# Reading a minibinder's interface with FlgN

A tryptophan, the bulkiest amino acid, sits among leucines and charged residues in the mostly helical binding site on FlgN, a flagellar biosynthesis protein from Saccharospirillum. Here a 91-residue minibinder is varied against that site. All structures and binding effects are computed by a model, not measured.

Target sequence: MTIDNTTLTRLDAALRDAQAASDAFKPLLEEELAALKSADITALKTLVERKRQHTEALLTTSQTLLQWCADQNIDPDFASFEAWTQNLAENEREGWQNRWRELRQSLTVNDQHSAVNRQVLATLSSRKQAQMTILRNLLAPTETYSADGQSDTRQPSGWVDRV

Starting binder: EEEEEEEEEEDNLLVLFFRLILNAFLPSEVVEAFEEEAEDATSVEDLLEALEELVEKAESSSSSARSLLAIIRFFKRFYRASKRAFLAALS

Folding the sequences together gives this model.
Amino acid sequence: MTIDNTTLTRLDAALRDAQAASDAFKPLLEEELAALKSADITALKTLVERKRQHTEALLTTSQTLLQWCADQNIDPDFASFEAWTQNLAENEREGWQNRWRELRQSLTVNDQHSAVNRQVLATLSSRKQAQMTILRNLLAPTETYSADGQSDTRQPSGWVDRV
Amino acid sequence: EEEEEEEEEEDNLLVLFFRLILNAFLPSEVVEAFEEEAEDATSVEDLLEALEELVEKAESSSSSARSLLAIIRFFKRFYRASKRAFLAALS
Repeated sequence: MTIDNTTLTRLDAALRDAQAASDAFKPLLEEELAALKSADITALKTLVERKRQHTEALLTTSQTLLQWCADQNIDPDFASFEAWTQNLAENEREGWQNRWRELRQSLTVNDQHSAVNRQVLATLSSRKQAQMTILRNLLAPTETYSADGQSDTRQPSGWVDRV
Repeated sequence: EEEEEEEEEEDNLLVLFFRLILNAFLPSEVVEAFEEEAEDATSVEDLLEALEELVEKAESSSSSARSLLAIIRFFKRFYRASKRAFLAALS
């Protein structure tokens, strides 16, 4: 397939925009960790909205890059991209391959930071029962309250009250 | 293929984008449950459907829940379209 300037111009923009969106996400995750360590609930609430906005940028830029991959008939992995770059002049291949690997690395680092933040939050929630109770109420609204024998609270004539 | 299951860095950008976006929006316990299901899941589509149901059952008129549902539905559509285009090109 012959590669025209439009194909490379789209790739340049897609990689640049995705890289910028991913790089902007990292300091947000670092702020989140700091807020978790200091139990700054107000900061954590503010970060939720900022994370949403940055996640929308990641979504938009990922769509553009993944559409580019589909248009070039390649899977969005490095082996497929590296093979595709063989269509380019030899002196250009490494530059494009490096930009792809830089994006992958940025996303990987962010995933690792996010996993660390998730673990810290889970640990803090275990020590603060209220947070776990709130999460259960939001995600699993139906927990059966069974007293020992599941009788109602009215006891007509000495119903068994034992478990 | 190799028999040893090692934790390797994920090479597929779609998966990397999806995991990062998911982790940004859902409580850790939910994300961990879906990651365990993904390791055992037969398809990403089944996992995405389960996630959509969970968010819908958590139900909230909040804009955060609606934004999260829109993101989940976007990945469902894009993943199917991307996979189909690839398979068609192979035939």

The binder initially makes most of its contacts through helix 2, with a few from helices 3 and 5 and a loop. Every substitution is in the binder. Each mutant is built on and compared with the template, meaning the best design so far.

## 1. L20R

Q: What does L20R, in helix 2, do?

A: It underperforms in silico and is dropped. The leucine nestles against target F25, L58, N110 and D111. The mutant has no reliable pose, so its contacts are unknown, but a charged side chain probably suits this partly hydrophobic spot poorly.

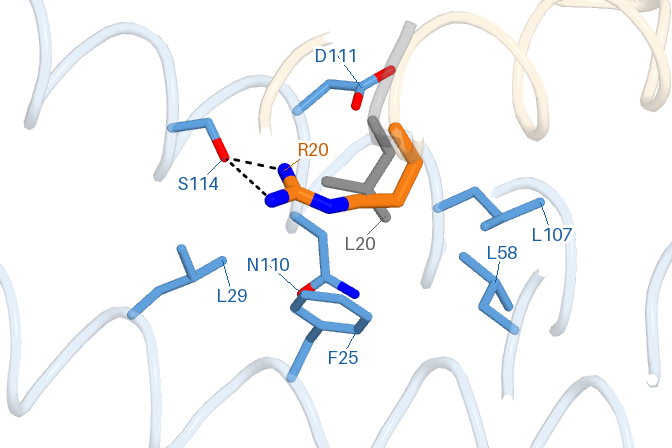
L20R near target F25, L58, N110 and D111, with the old side chain gray, the new one orange and target residues blue. Dashes in these pictures mark polar contacts in a single prediction; the description keeps to bonds found in a majority of the models.

## 2. V31Q

Q: How does V31Q, in helix 3, fare?

A: The prediction is level, so the template stays. Glutamine rests against target R118, as valine does. The pose shifts: binder A24 and F74 reach target F25 and L66 respectively, while binder S28 leaves R118. The position seems to tolerate either polarity.

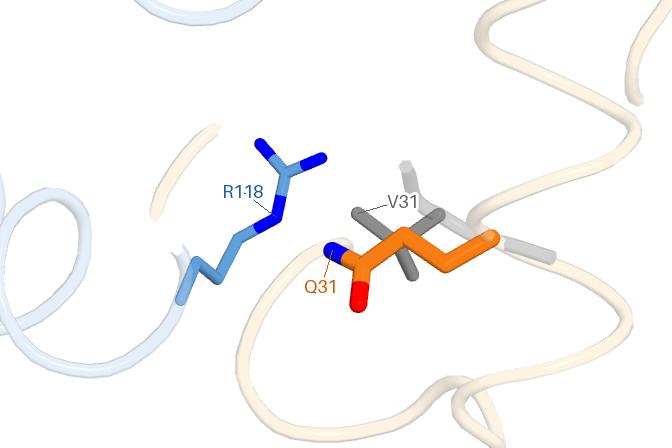
V31Q beside target R118, with the old binder overlaid on the new pose.

## 3. F86V

Q: What follows from F86V, in helix 5?

A: It is predicted to be harmless, but is not kept. The phenylalanine only grazes target N73, and valine makes no lasting contact. Binder S28 also leaves target R118. Such marginal contacts apparently contribute little.

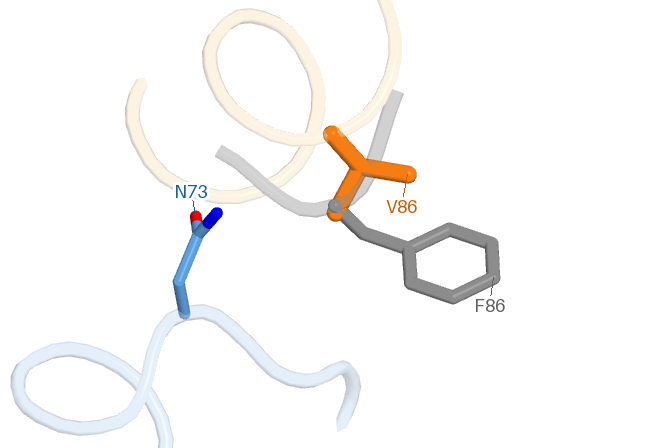
F86V near target N73, with the old binder overlaid on the new pose.

## 4. S64Q/I71L

Q: How does S64Q/I71L, a pair in helix 5, compare?

A: It ties with the template in silico and is set aside. Glutamine reaches target R52, where serine has no stable partner, and leucine keeps isoleucine's contact with target L59. Binder N12 gains target P76, while binder D11 and S28 lose contacts. The substitutions' individual effects cannot be separated here.

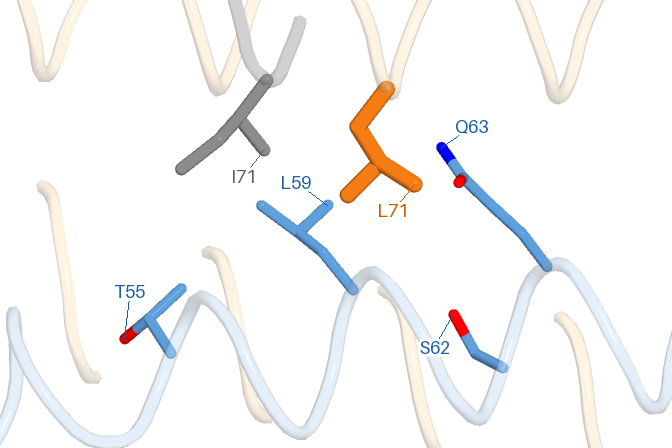
I71L beside target T55, L59, S62 and Q63.

## 5. R19K

Q: What is the effect of R19K, in helix 2?

A: It comes out ahead in the prediction and becomes the template. Both positively charged side chains lie against the acidic target D111, so that contact does not explain the gain. Small adjustments elsewhere may contribute: binder S64 now hydrogen-bonds to target R52, and binder S82 meets target A70.

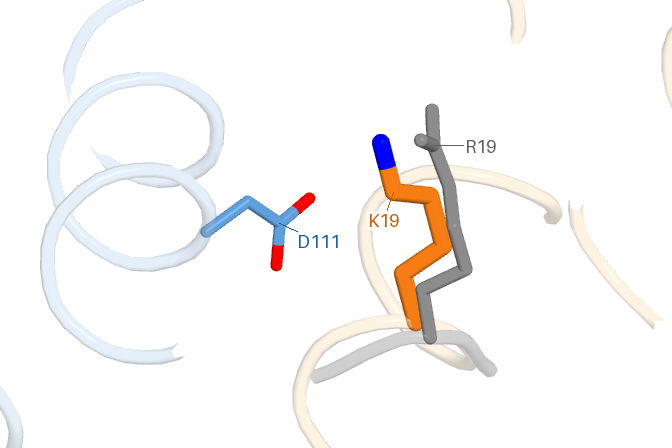
R19K beside target D111.

## 6. A24Q

Q: What happens with A24Q, in helix 2?

A: This mutant outperforms the template in silico and replaces it. Alanine simply touches target T55, whereas glutamine lies against target F25 and hydrogen-bonds to target K51 and S114. Engaging polar neighbours that a methyl group cannot bond with probably outweighs the contacts that binder F25 and S64 lose with target R52.

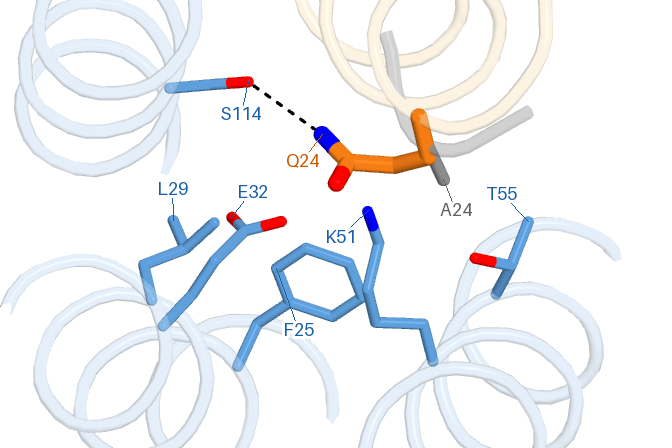
A24Q among target F25, K51, T55 and S114.

## 7. L20R

Q: How does L20R fare on the template carrying R19K/A24Q?

A: It comes out far behind in the prediction and is discarded. Arginine still touches target F25, L58 and N110 and hydrogen-bonds to target S114, but leucine's contact and backbone hydrogen bond with target D111 disappear.

The pose shifts, parting binder I21 from target L58 and breaking the hydrogen bonds from binder N23 to target R118 and binder Q24 to target S114. The likely cause is a long, charged side chain forced into a space that suits leucine.

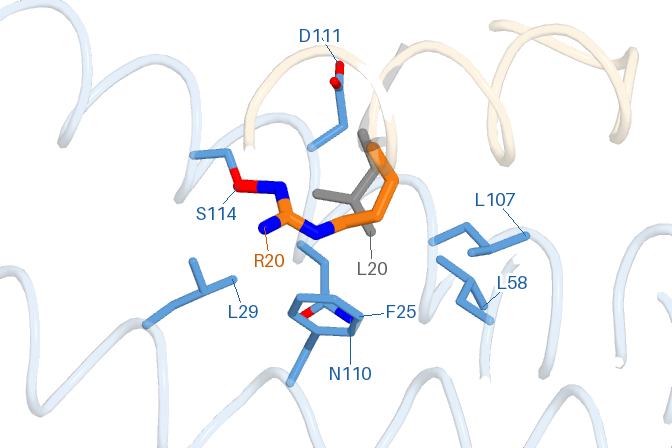
L20R among target F25, L58, N110, D111 and S114.

## 8. P27E

Q: What does P27E, in the loop after helix 2, do?

A: It is predicted to be harmful, so proline stays. Proline only brushes target R118, and glutamate finds no steady partner despite the opposite charge nearby. The contacts explain little, though proline's rigidity may help shape the loop.

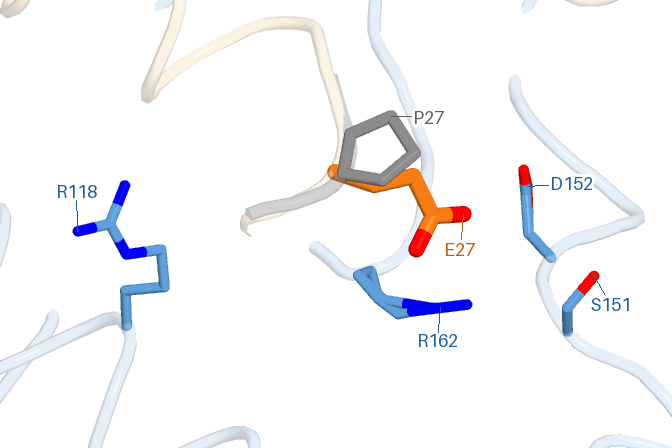
P27E with target R118, S151, D152 and R162.

## 9. I21V

Q: What comes of I21V, in helix 2?

A: The mutant underperforms in silico, leaving the template unchanged. Isoleucine spans target T55, L58 and L59, while valine, one carbon shorter, no longer reaches L58. Binder F75 gains target Q67, but that apparently cannot make up for the looser hydrophobic fit.

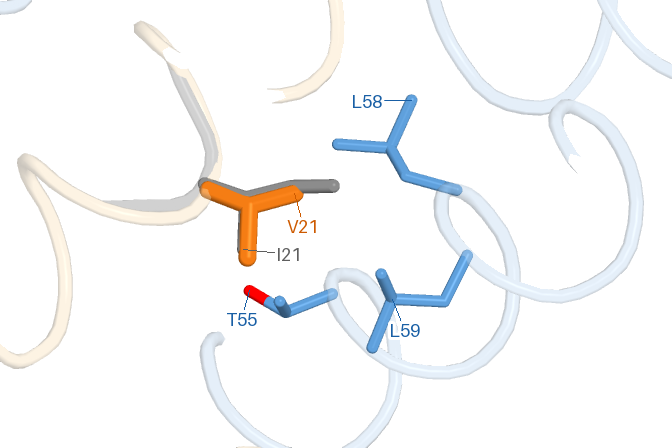
I21V beside target T55, L58 and L59.

## 10. N23S/F78R

Q: How does N23S/F78R, in helices 2 and 5 respectively, perform?

A: The pair is predicted to be helpful and joins the template. Serine keeps asparagine's hydrogen bond to target S114 and its contact with target R118, though the backbone hydrogen bond to R118 goes. Arginine lies against target Q67, as phenylalanine does, and may suit that polar neighbour better.

Binder F75 moves from target Q63 to Q67, and binder V44 leaves target D75. The contacts offer no clear explanation, and neither substitution can be credited alone.

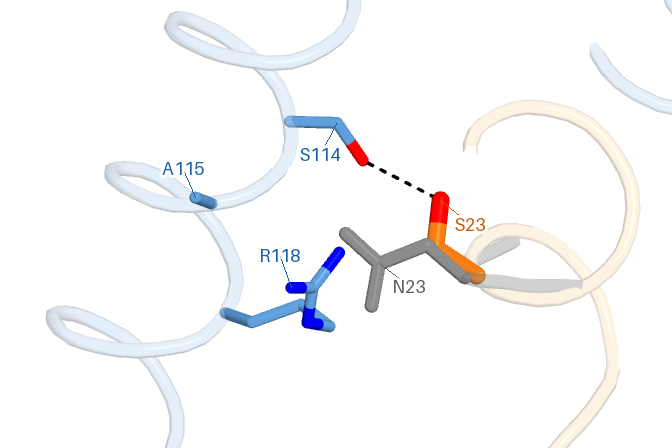
N23S beside target S114, A115 and R118.

## 11. L14A

Q: What is the result of L14A, in helix 2?

A: It comes out behind in the prediction and is not adopted. Alanine still touches target L66, but presumably covers less of it than leucine. Neighbours rearrange: among other changes, binder F18 trades target L59 for L66, and binder F75 and R78 lose target Q67.

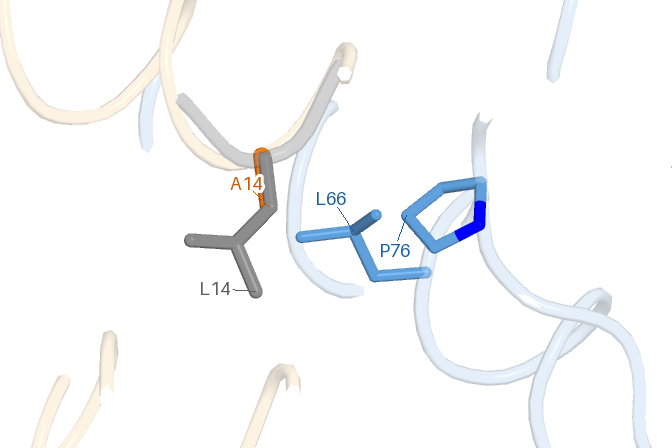
L14A near target L66 and P76.

## 12. Q24D

Q: What does Q24D, in helix 2, do?

A: It makes no clear difference in silico, so glutamine stays. Aspartate still touches target K51 but gives up target F25 and the hydrogen bonds to K51 and S114. Instead it forms a salt bridge with target R52 and hydrogen-bonds to target T55. With smaller shifts elsewhere, one polar network seems able to stand in for another.

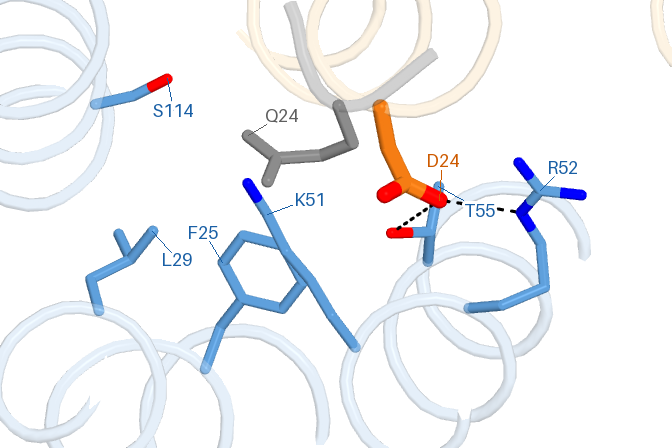
Q24D among target F25, K51, R52, T55 and S114.

## 13. E9A

Q: How does E9A, in the loop before helix 2, compare?

A: It is predicted to be neutral and is not carried forward. Neither glutamate nor alanine contacts the target consistently, which probably explains why removing the charge matters so little.

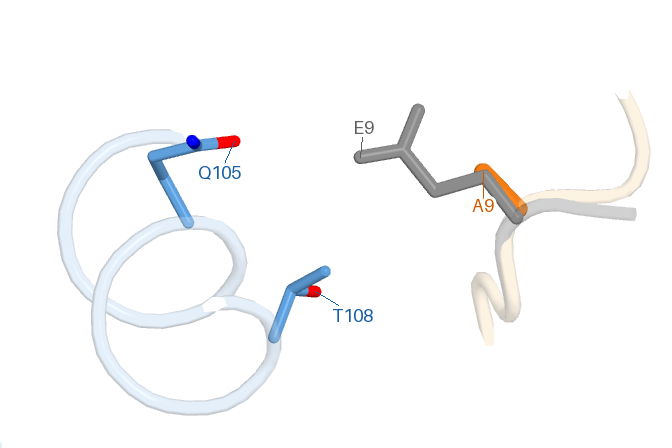
E9A with target Q105 and T108.

## 14. K83E

Q: What follows from K83E, in helix 5?

A: Lysine is retained, because the mutant underperforms in silico. Lysine hydrogen-bonds to target N73, which glutamate scarcely reaches. Losing that bond may be the cause, and a negative charge may also sit poorly near the target's acidic D71 and D75.

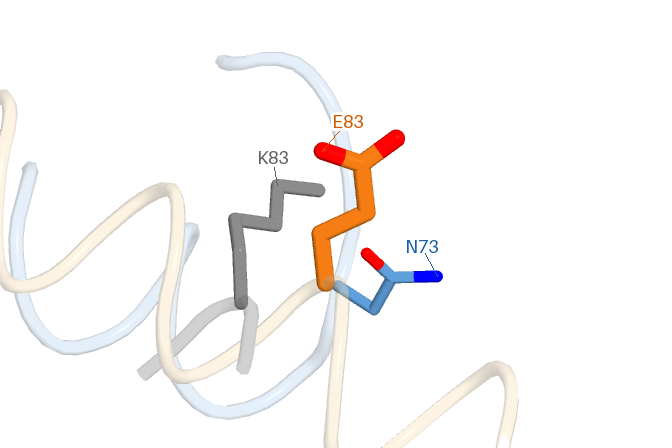
K83E beside target N73.

## 15. F17Y

Q: What is the effect of F17Y, in helix 2?

A: The substitution is predicted to be harmless, and the template stands. Both aromatic rings lie against target S62 and L107, and binder V44 regains target D75. The added hydroxyl appears to fit without finding a hydrogen-bond partner on the target.

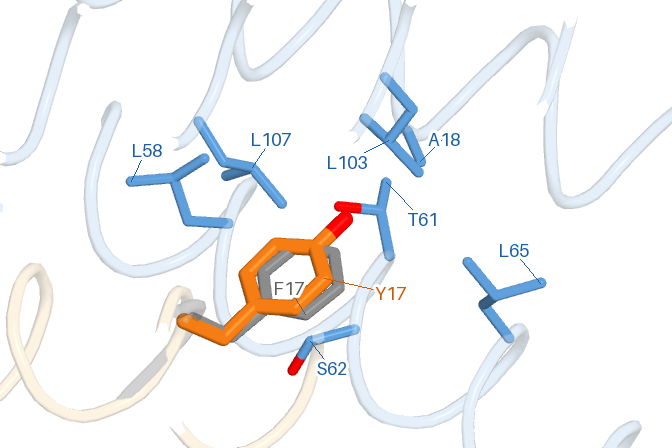
F17Y among target L58, S62, L65 and L107.

## 16. I71L

Q: How does I71L, in helix 5, fare by itself?

A: It draws level in the prediction, so isoleucine remains. Leucine keeps the contact with target L59 and exchanges packing against target Q63 for a backbone hydrogen bond. Either hydrophobic isomer seems adequate.

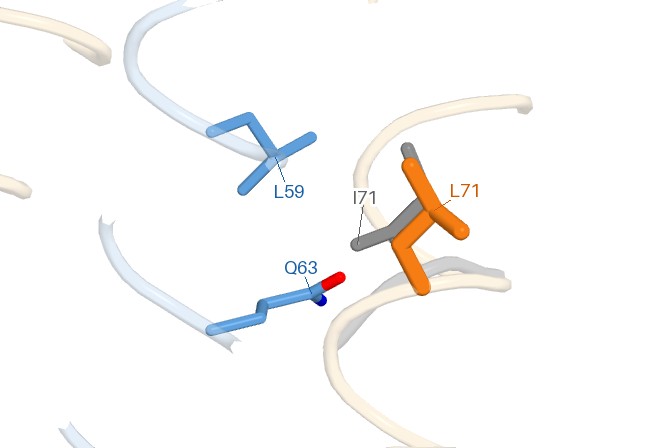
I71L beside target L59 and Q63.

## The best design

The best design carries R19K/N23S/A24Q/F78R. It comes out far ahead of the starting binder in the prediction, and its interface is modelled with confidence.

Final binder: EEEEEEEEEEDNLLVLFFKLILSQFLPSEVVEAFEEEAEDATSVEDLLEALEELVEKAESSSSSARSLLAIIRFFKRRYRASKRAFLAALS

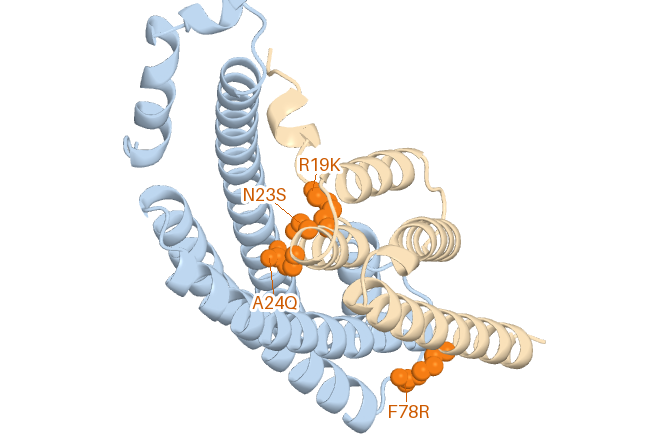
The whole final complex, with the target pale blue, the binder pale orange and side chains that differ from the start as orange spheres.

## What the predictions favor

The predictions favor a well-filled hydrophobic face on binder helix 2: L14 against target L66, L20 against target F25, L58 and N110, and I21 against target T55, L58 and L59. Binder position 17 accepts phenylalanine or tyrosine. Binder L13 covers target W100, and binder D11 forms a salt bridge with target R104, although neither is varied here.

Beside that face, polar side chains are favored. Binder position 24 does best with a hydrogen-bonding residue, either glutamine or aspartate, and lysine is preferred to arginine at 19. Binder S23 and R78 are supported only as a pair. In helix 5, binder position 71 takes isoleucine or leucine against target L59, and K83 supplies a hydrogen bond to target N73.

The predictions argue most strongly against arginine at binder position 20. They also disfavor shrinking binder L14 or I21, and placing glutamate at 27 or 83.